Interviewer: The target is a CopG family ribbon-helix-helix protein from a Caldilineaceae bacterium.

Target sequence: MVEELEQVAAAQNTSREELLNKAVSQFLYKVALEKMKAETAAYERMHAQLITEHLGEHVAIHNGQMVDHDSDLVALRKRIRQRFGRMPILLREVTLERVLPELLIRRPKLISTSYETTV

Starting minibinder: EDEIYEYYFYTDEALVRLTVQYNPDEGVWEVLVTEYYYDDDGEPDPDDFAYNYYEFPSPDGSIPFELLLLLQ

This is the structural model for those sequences.
Amino acid sequence: MVEELEQVAAAQNTSREELLNKAVSQFLYKVALEKMKAETAAYERMHAQLITEHLGEHVAIHNGQMVDHDSDLVALRKRIRQRFGRMPILLREVTLERVLPELLIRRPKLISTSYETTV
Amino acid sequence: EDEIYEYYFYTDEALVRLTVQYNPDEGVWEVLVTEYYYDDDGEPDPDDFAYNYYEFPSPDGSIPFELLLLLQ
């Protein structure tokens, strides 16, 4: 194992420590990804109830359930970090649309605002 | 492809990390967004972060136009 790490580190022009840090980070990222996929699916399953009770609020979804909500994302974010530490928790705004792929296309207005800044 | 791609950029509020991969079993590109919000010194705070998640349908594995726009 150690010899394998050193061979890979040498092939990548890096140290064993950097290789281990990257491997652990990638694993933790994959854990976060899989959890966020599951929490997003849970949000979608409970969406009808969420729009009746929390439309326009932000909700925190953990292990398939809403565990907190707030109209103020900053306040919600801080409470979630205090309560759950670094655990991946979905923080999602409750909107009328269940899935929002079209919102990612709205980038042009953000770019235009930055470019249109008067100097 | 089976690889994970990472992109980083700064916004007014946070350092944003996009992690992108194709899921052939579901026919989607999966994007995890991680935002690290700035501390009082203007540096990304590793303890003040948030996740978001998006899928982009692609049955044939090509990169959809919408995802290309996000990655620019």

Designer: All structures and binding effects here are computed rather than measured.

Interviewer: The first mutant is p.Glu26Phe, where binder Glu26 forms a salt bridge with target Lys37. Does it bind better or worse than the start?

Designer: Neither; predicted binding is about the same, so the start remains the current lead. Phe26 finds no steady partner. That loop's bridge seems dispensable, perhaps because binder Glu30 also pairs with Lys37.

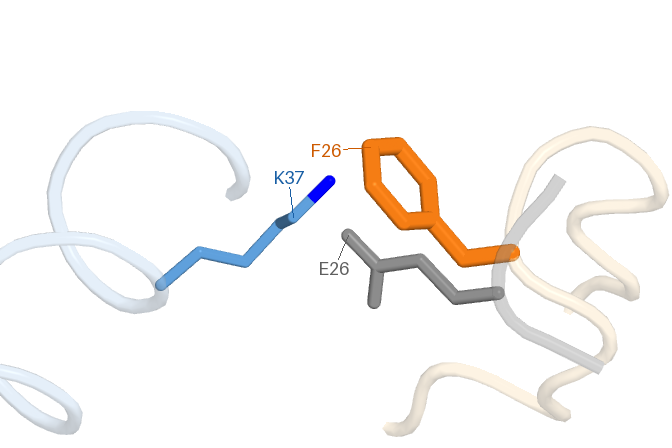
The p.Glu26Phe edit, with the old side chain gray, the new one orange and target Lys37 blue. Throughout, dashed lines are the polar contacts of just the one model drawn; the description keeps to bonds found in a majority of the models.

Interviewer: Next come p.Val20Ile, p.Asn23Asp and p.Glu66Ser. Binder Asn23 grazes target Lys37; the others lack steady contacts. What happens to affinity?

Designer: Predicted affinity hardly changes, and none is kept. Asp23 bridges to Lys37 and Ile20 brushes target Tyr29, without evident net benefit.

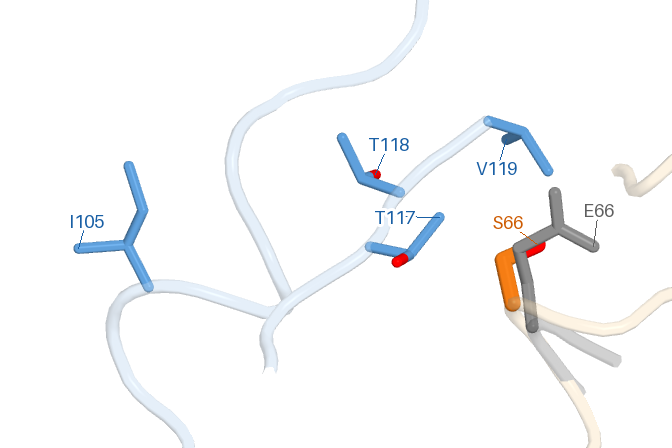
The p.Glu66Ser edit with target Ile105, Thr117, Thr118 and Val119.

Interviewer: Binder Asp48 pairs with target Arg77. Claim: p.Asp48Asn makes a better binder. Agree or disagree?

Designer: Disagree; it is predicted to be about equal, so Asp48 stays. Asparagine hydrogen-bonds to the same arginine, suggesting that a neutral polar partner suffices.

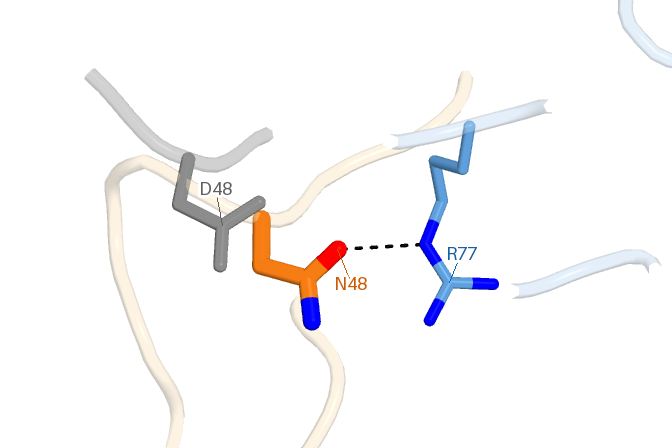
The p.Asp48Asn edit with target Arg77.

Interviewer: Binder Leu32, on the third strand, rests against Tyr29, Ala32, Leu33 and Met36 of a target helix. Which way does affinity move with p.Leu32Met?

Designer: Computed affinity stays roughly put, and leucine remains. Methionine reaches the same residues, probably because it too is hydrophobic and long enough.

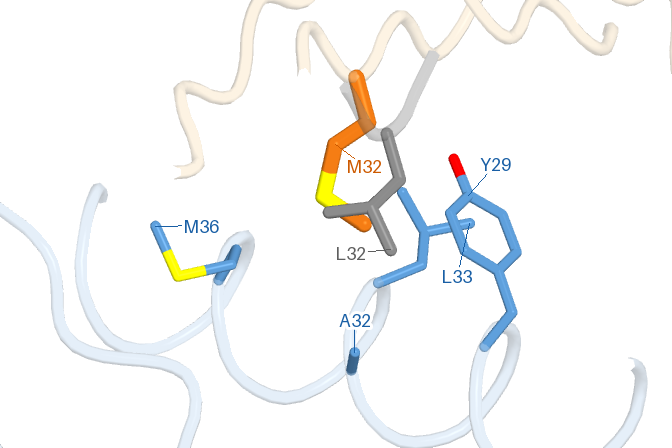
The p.Leu32Met edit with target Tyr29, Ala32, Leu33 and Met36.

Interviewer: Binder Tyr37 lies against target Arg77. Will the target be held less tightly after p.Tyr37Asp?

Designer: Yes, far less tightly in the prediction, so tyrosine stays. Aspartate forms a salt bridge with Arg77, but the binder shifts. A charge pair apparently cannot replace the broad surface of the ring.

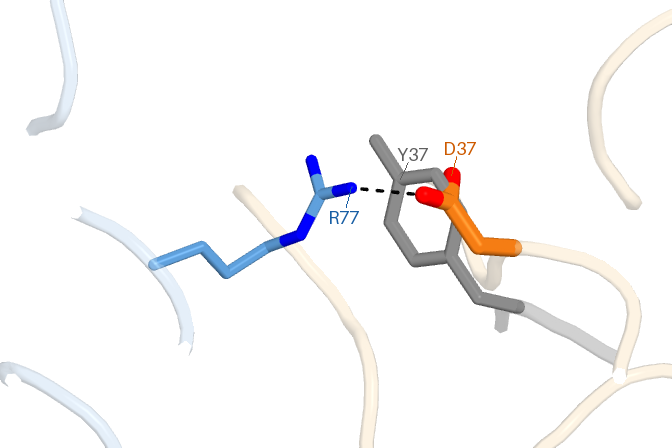
The p.Tyr37Asp edit with target Arg77.

Interviewer: Binder Leu18, on the second strand, has no steady target contact. If I order p.Leu18Asp, should I expect better or worse binding?

Designer: Better; predicted binding improves, and this becomes the current lead. The binder repositions, with Asp18 bridging to target Arg106 and Arg107. The likely gain comes from giving that positive loop a negative partner.

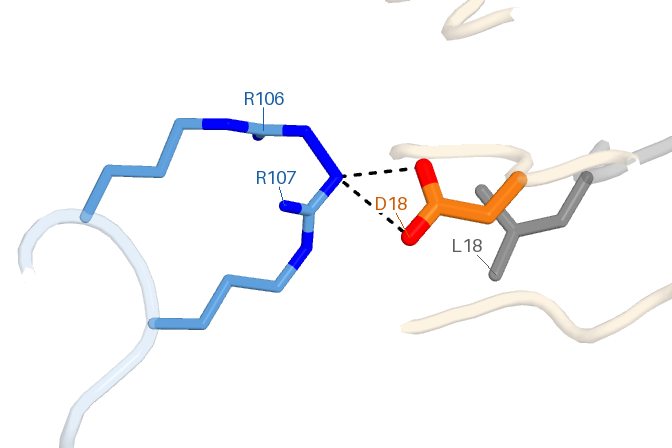
The p.Leu18Asp edit with target Arg106 and Arg107.

Interviewer: Consider p.Leu32Lys, p.Glu35Pro and p.Asp48Glu. Binder Leu32 meets the target helix, Glu35 has no steady partner, and Asp48 pairs with target Arg77. What do they do to affinity?

Designer: They sharply reduce predicted affinity and are dropped. No reliable bound arrangement emerges. Lysine could put charge into a hydrophobic patch, and proline could disrupt the strand, but no edit is isolated.

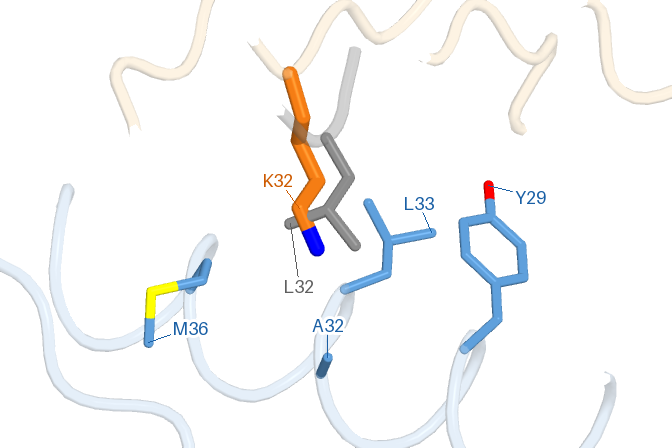
The p.Leu32Lys edit, overlaid on the earlier pose, with target Tyr29, Ala32, Leu33 and Met36.

Interviewer: On the binder's fourth strand, Phe49 contacts target Arg81 and Arg86, Tyr53 covers target Leu33, Met36, Lys37 and Thr40, and Phe56 meets target Leu103. Would you agree that p.Phe49Tyr, p.Tyr53Gln and p.Phe56Tyr together improve binding?

Designer: No; modelled binding is far worse, and all are discarded. The new tyrosines keep those contacts, but Gln53 loses Leu33 and Thr40 as the pose moves. That lost coverage is a plausible cause, though this mutant cannot establish it.

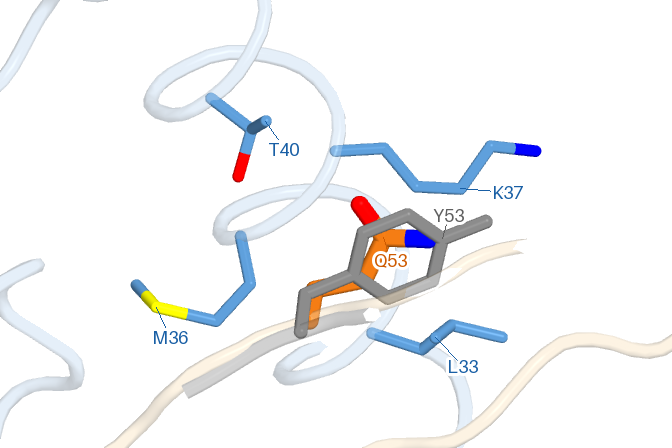
The p.Tyr53Gln edit with target Leu33, Met36, Lys37 and Thr40.

Interviewer: Back to binder Leu32 on the target helix. Where does affinity go with p.Leu32Val?

Designer: Steeply downward in the prediction, so leucine stays. Valine keeps target Tyr29 and Leu33 but misses Ala32 and Met36. Since methionine is tolerated, this position seems to need reach as well as hydrophobicity.

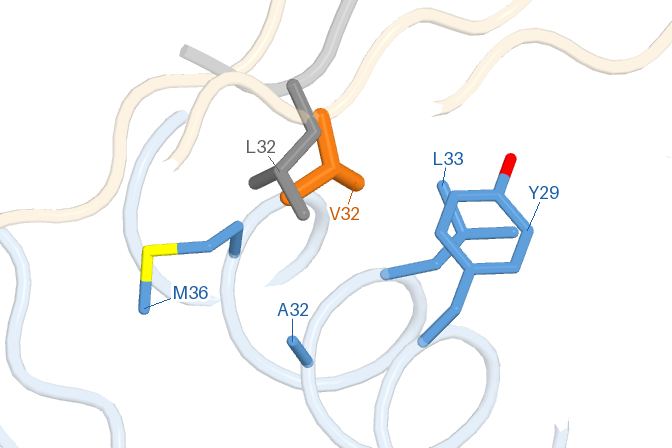
The p.Leu32Val edit with target Tyr29, Ala32, Leu33 and Met36.

Interviewer: Binder Glu3 has no steady partner, while Tyr54 touches target Leu100 and Leu103. Is binding looser after p.Glu3Pro and p.Tyr54Arg?

Designer: No, it is predicted to be tighter, and both join the current lead. Arg54 keeps Leu100 and hydrogen-bonds to the backbone of target Leu104, despite the nearby positive charge of target Arg106. Pro3 makes no steady contact, but in the shifted pose binder Glu1 pairs with target Lys30, and binder Tyr10 bonds backbone to backbone with target Lys109. Either edit could be responsible.

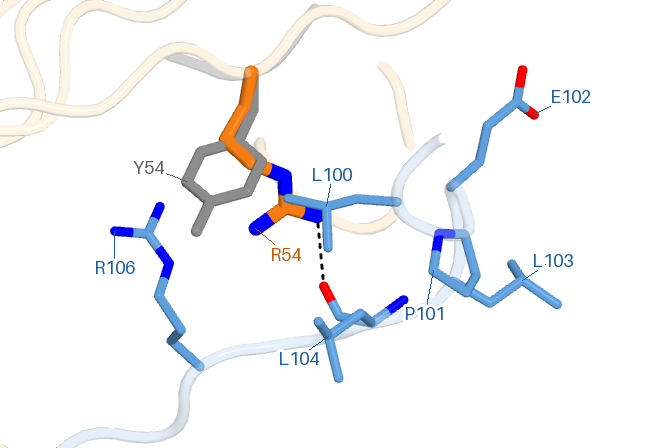
The p.Tyr54Arg edit with target Leu100 through Leu104 and Arg106.

Interviewer: Binder Phe9 now leans on target Arg106 and Pro108. Does p.Phe9His bind better or worse?

Designer: Neither, by the prediction, so it is set aside. His9 has no steady contact in the adjusted pose, suggesting that the phenyl ring's packing is not essential.

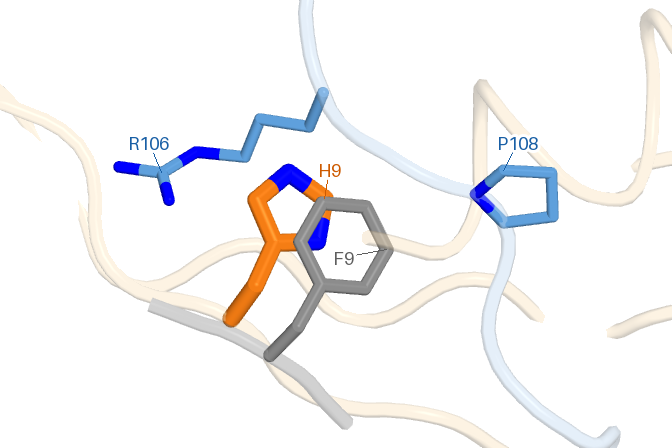
The p.Phe9His edit with target Arg106 and Pro108.

Interviewer: Binder Asp18 bridges to target Arg106, which binder Val33 only grazes. What do p.Asp18Asn and p.Val33Asn do to affinity?

Designer: They greatly reduce computed affinity, and neither is kept. The binder's placement becomes uncertain. Losing the negative charge may matter, as may replacing a strand-favoring valine; the effects cannot be separated.

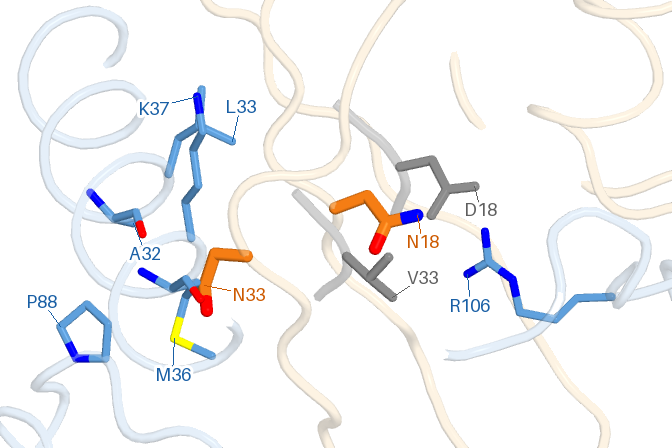
The p.Val33Asn and p.Asp18Asn edits, overlaid on the earlier pose, with target residues including Leu33, Met36 and Arg106.

Interviewer: Binder Tyr53 spans target Leu33, Met36, Lys37 and Thr40. Claim: p.Tyr53Gln alone improves on the current lead. Agree?

Designer: Disagree; it is predicted to bind far worse, and tyrosine stays. No dependable pose remains to inspect, but this edit alone is damaging, probably because glutamine cannot cover the helix as a ring does.

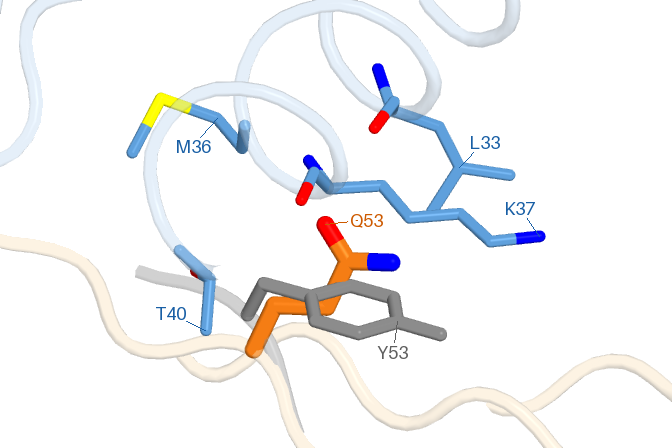
The p.Tyr53Gln edit, overlaid on the earlier pose, with target Leu33, Met36, Lys37 and Thr40.

Interviewer: Binder Gln21 hydrogen-bonds to target Lys30, and Leu70, on the binder's helix, brushes target Arg106. Which way do p.Gln21Glu and p.Leu70Glu move affinity?

Designer: Essentially nowhere, as modelled, so neither is kept. The glutamates bridge to Lys30 and Arg106 respectively, but binder Glu1 loses its own bridge to Lys30. Gains and losses may cancel.

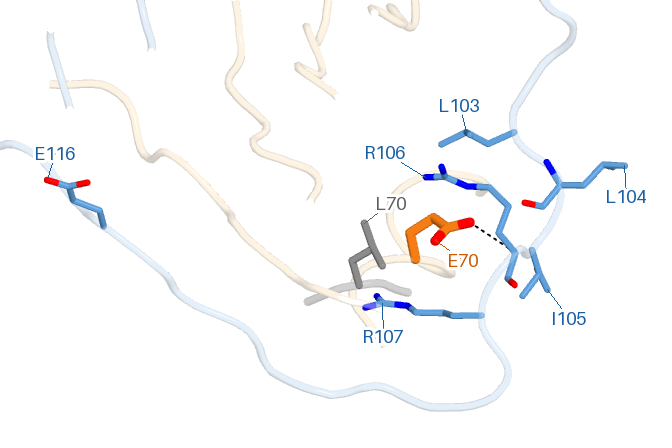
The p.Leu70Glu edit with target Leu103 through Arg107 and Glu116.

Interviewer: Now take p.Asp2Gly, p.Asn52Asp and p.Leu70Phe. Binder Asp2 has no steady contact, Asn52 skims target Met36, Leu90 and Leu91, and Leu70 skims target Arg106. Is the target held less tightly?

Designer: No, about equally tightly in the prediction, and the current lead stands. Asp52 pairs with target Arg92, and Phe70 settles against target Leu104 and Arg106. These added contacts don't explain the flat result.

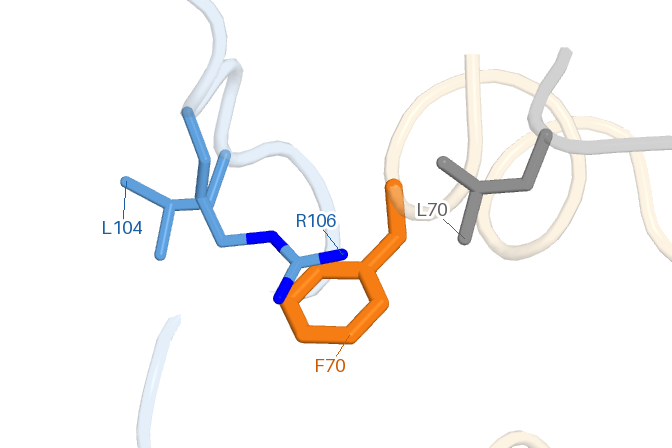
The p.Leu70Phe edit, with the old binder overlaid on the new pose, beside target Leu104 and Arg106.

Interviewer: Binder Val16 grazes target Arg106, Asp18 pairs with it, and Leu32 sits on the target helix. Is a mutant with p.Val16Leu, p.Asp18Leu and p.Leu32Val better or worse?

Designer: Far worse; expected binding drops, and it is discarded. Leu16 reaches target Ile105, but the salt bridge disappears and Val32 holds only target Leu33. Both losses fit the earlier single edits, though their shares here are unknown.

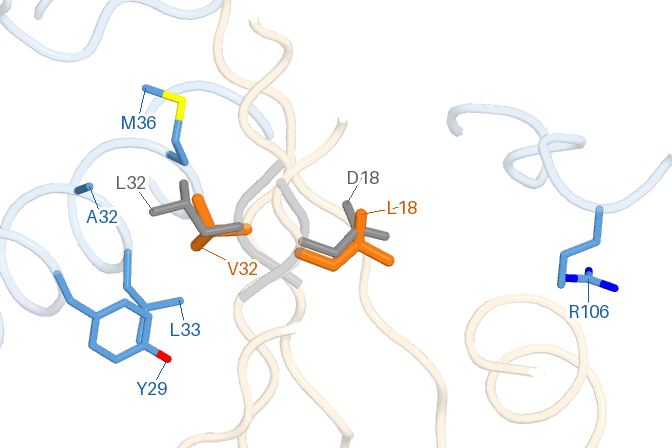
The p.Leu32Val and p.Asp18Leu edits with target Tyr29, Ala32, Leu33, Met36 and Arg106.

Interviewer: Binder Tyr7, on the first strand, lacks a steady partner. What does p.Tyr7His do to affinity?

Designer: It leaves predicted affinity about where it is, so tyrosine stays. Histidine brushes target Ser114 and Tyr115, probably too lightly to matter.

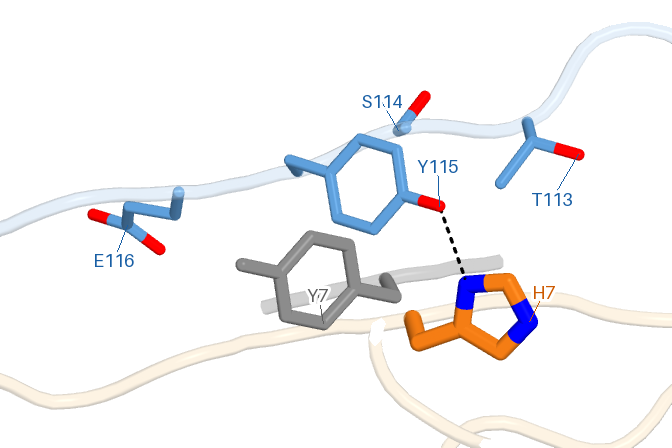
The p.Tyr7His edit with target Thr113 through Glu116.

Interviewer: Binder Phe49 contacts target Arg81 and Arg86, Tyr51 meets target Met36 and Pro88, and Leu70 grazes target Arg106. Claim: p.Phe49Arg, p.Tyr51Trp and p.Leu70Met make a better binder. Agree?

Designer: Disagree; computed binding is about equal, and the set is dropped. Trp51 adds target Arg86 and Met87, while Arg49 loses Arg81 and lies against the like-charged Arg86. Met70 has no steady contact. These changes may offset one another.

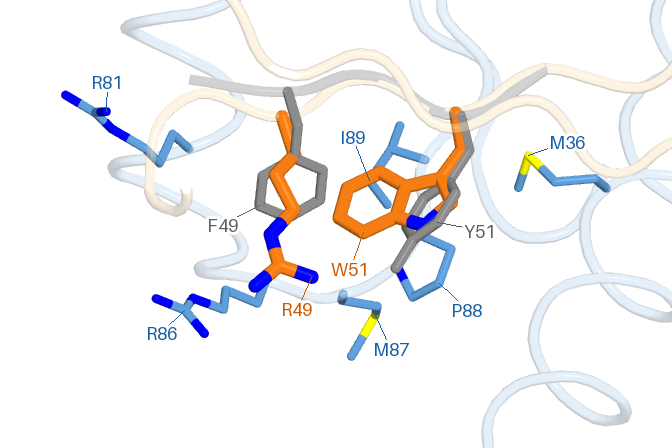
The p.Tyr51Trp and p.Phe49Arg edits with target Met36, Arg81 and Arg86 through Ile89.

Interviewer: Binder Phe9 touches target Arg106 and Pro108, with Phe49 and Leu70 placed as before. Which way does affinity move with p.Phe9His, p.Phe49Arg and p.Leu70Phe?

Designer: Upward in the prediction, making this the current lead. His9 meets target Lys109, Arg49 lies against target Arg86 despite their like charges, and Phe70 rests on target Arg106 with a backbone hydrogen bond. As the pose shifts, binder Tyr51 bonds to the target backbone at Arg86, and binder Arg54 at Pro101 and Glu102. Each edit appears earlier in a mutant with no gain, so the benefit may depend on their combination.

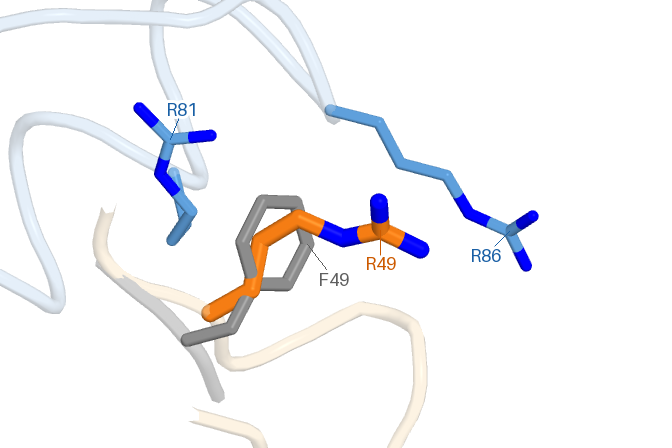
The p.Phe49Arg edit with target Arg81 and Arg86.

Interviewer: Which design is best overall?

Designer: That one, predicted to bind far better than the start, with a confidently modelled interface. It carries p.Glu3Pro, p.Phe9His, p.Leu18Asp, p.Phe49Arg, p.Tyr54Arg and p.Leu70Phe.

Final sequence: EDPIYEYYHYTDEALVRDTVQYNPDEGVWEVLVTEYYYDDDGEPDPDDRAYNYREFPSPDGSIPFELLLFLQ

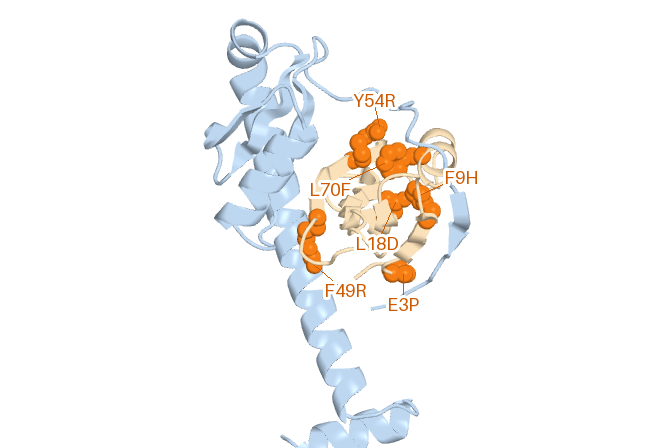
The final complex, with the target pale blue, the binder pale orange and side chains that differ from the start as orange spheres.

Interviewer: What does this target want from a binder?

Designer: The predictions favor broad hydrophobic coverage of the target helix around Leu33 and Met36, with leucine or methionine at binder position 32 and tyrosine at 53. They also favor binder Tyr37 against target Arg77, and a negative side chain, aspartate, at binder position 18 facing target Arg106. Binder Pro3 with Arg54, and His9 with Arg49 and Phe70, are supported only as groups, each accompanied by new hydrogen bonds to the target backbone.

They argue against shortening binder Leu32, trading the rings at 37 or 53 for smaller polar groups, or removing the charge at 18. Lysine at 32 and proline at 35 are suspect but not isolated. Extra salt bridges do not reliably improve predicted binding, so preserve the packing first.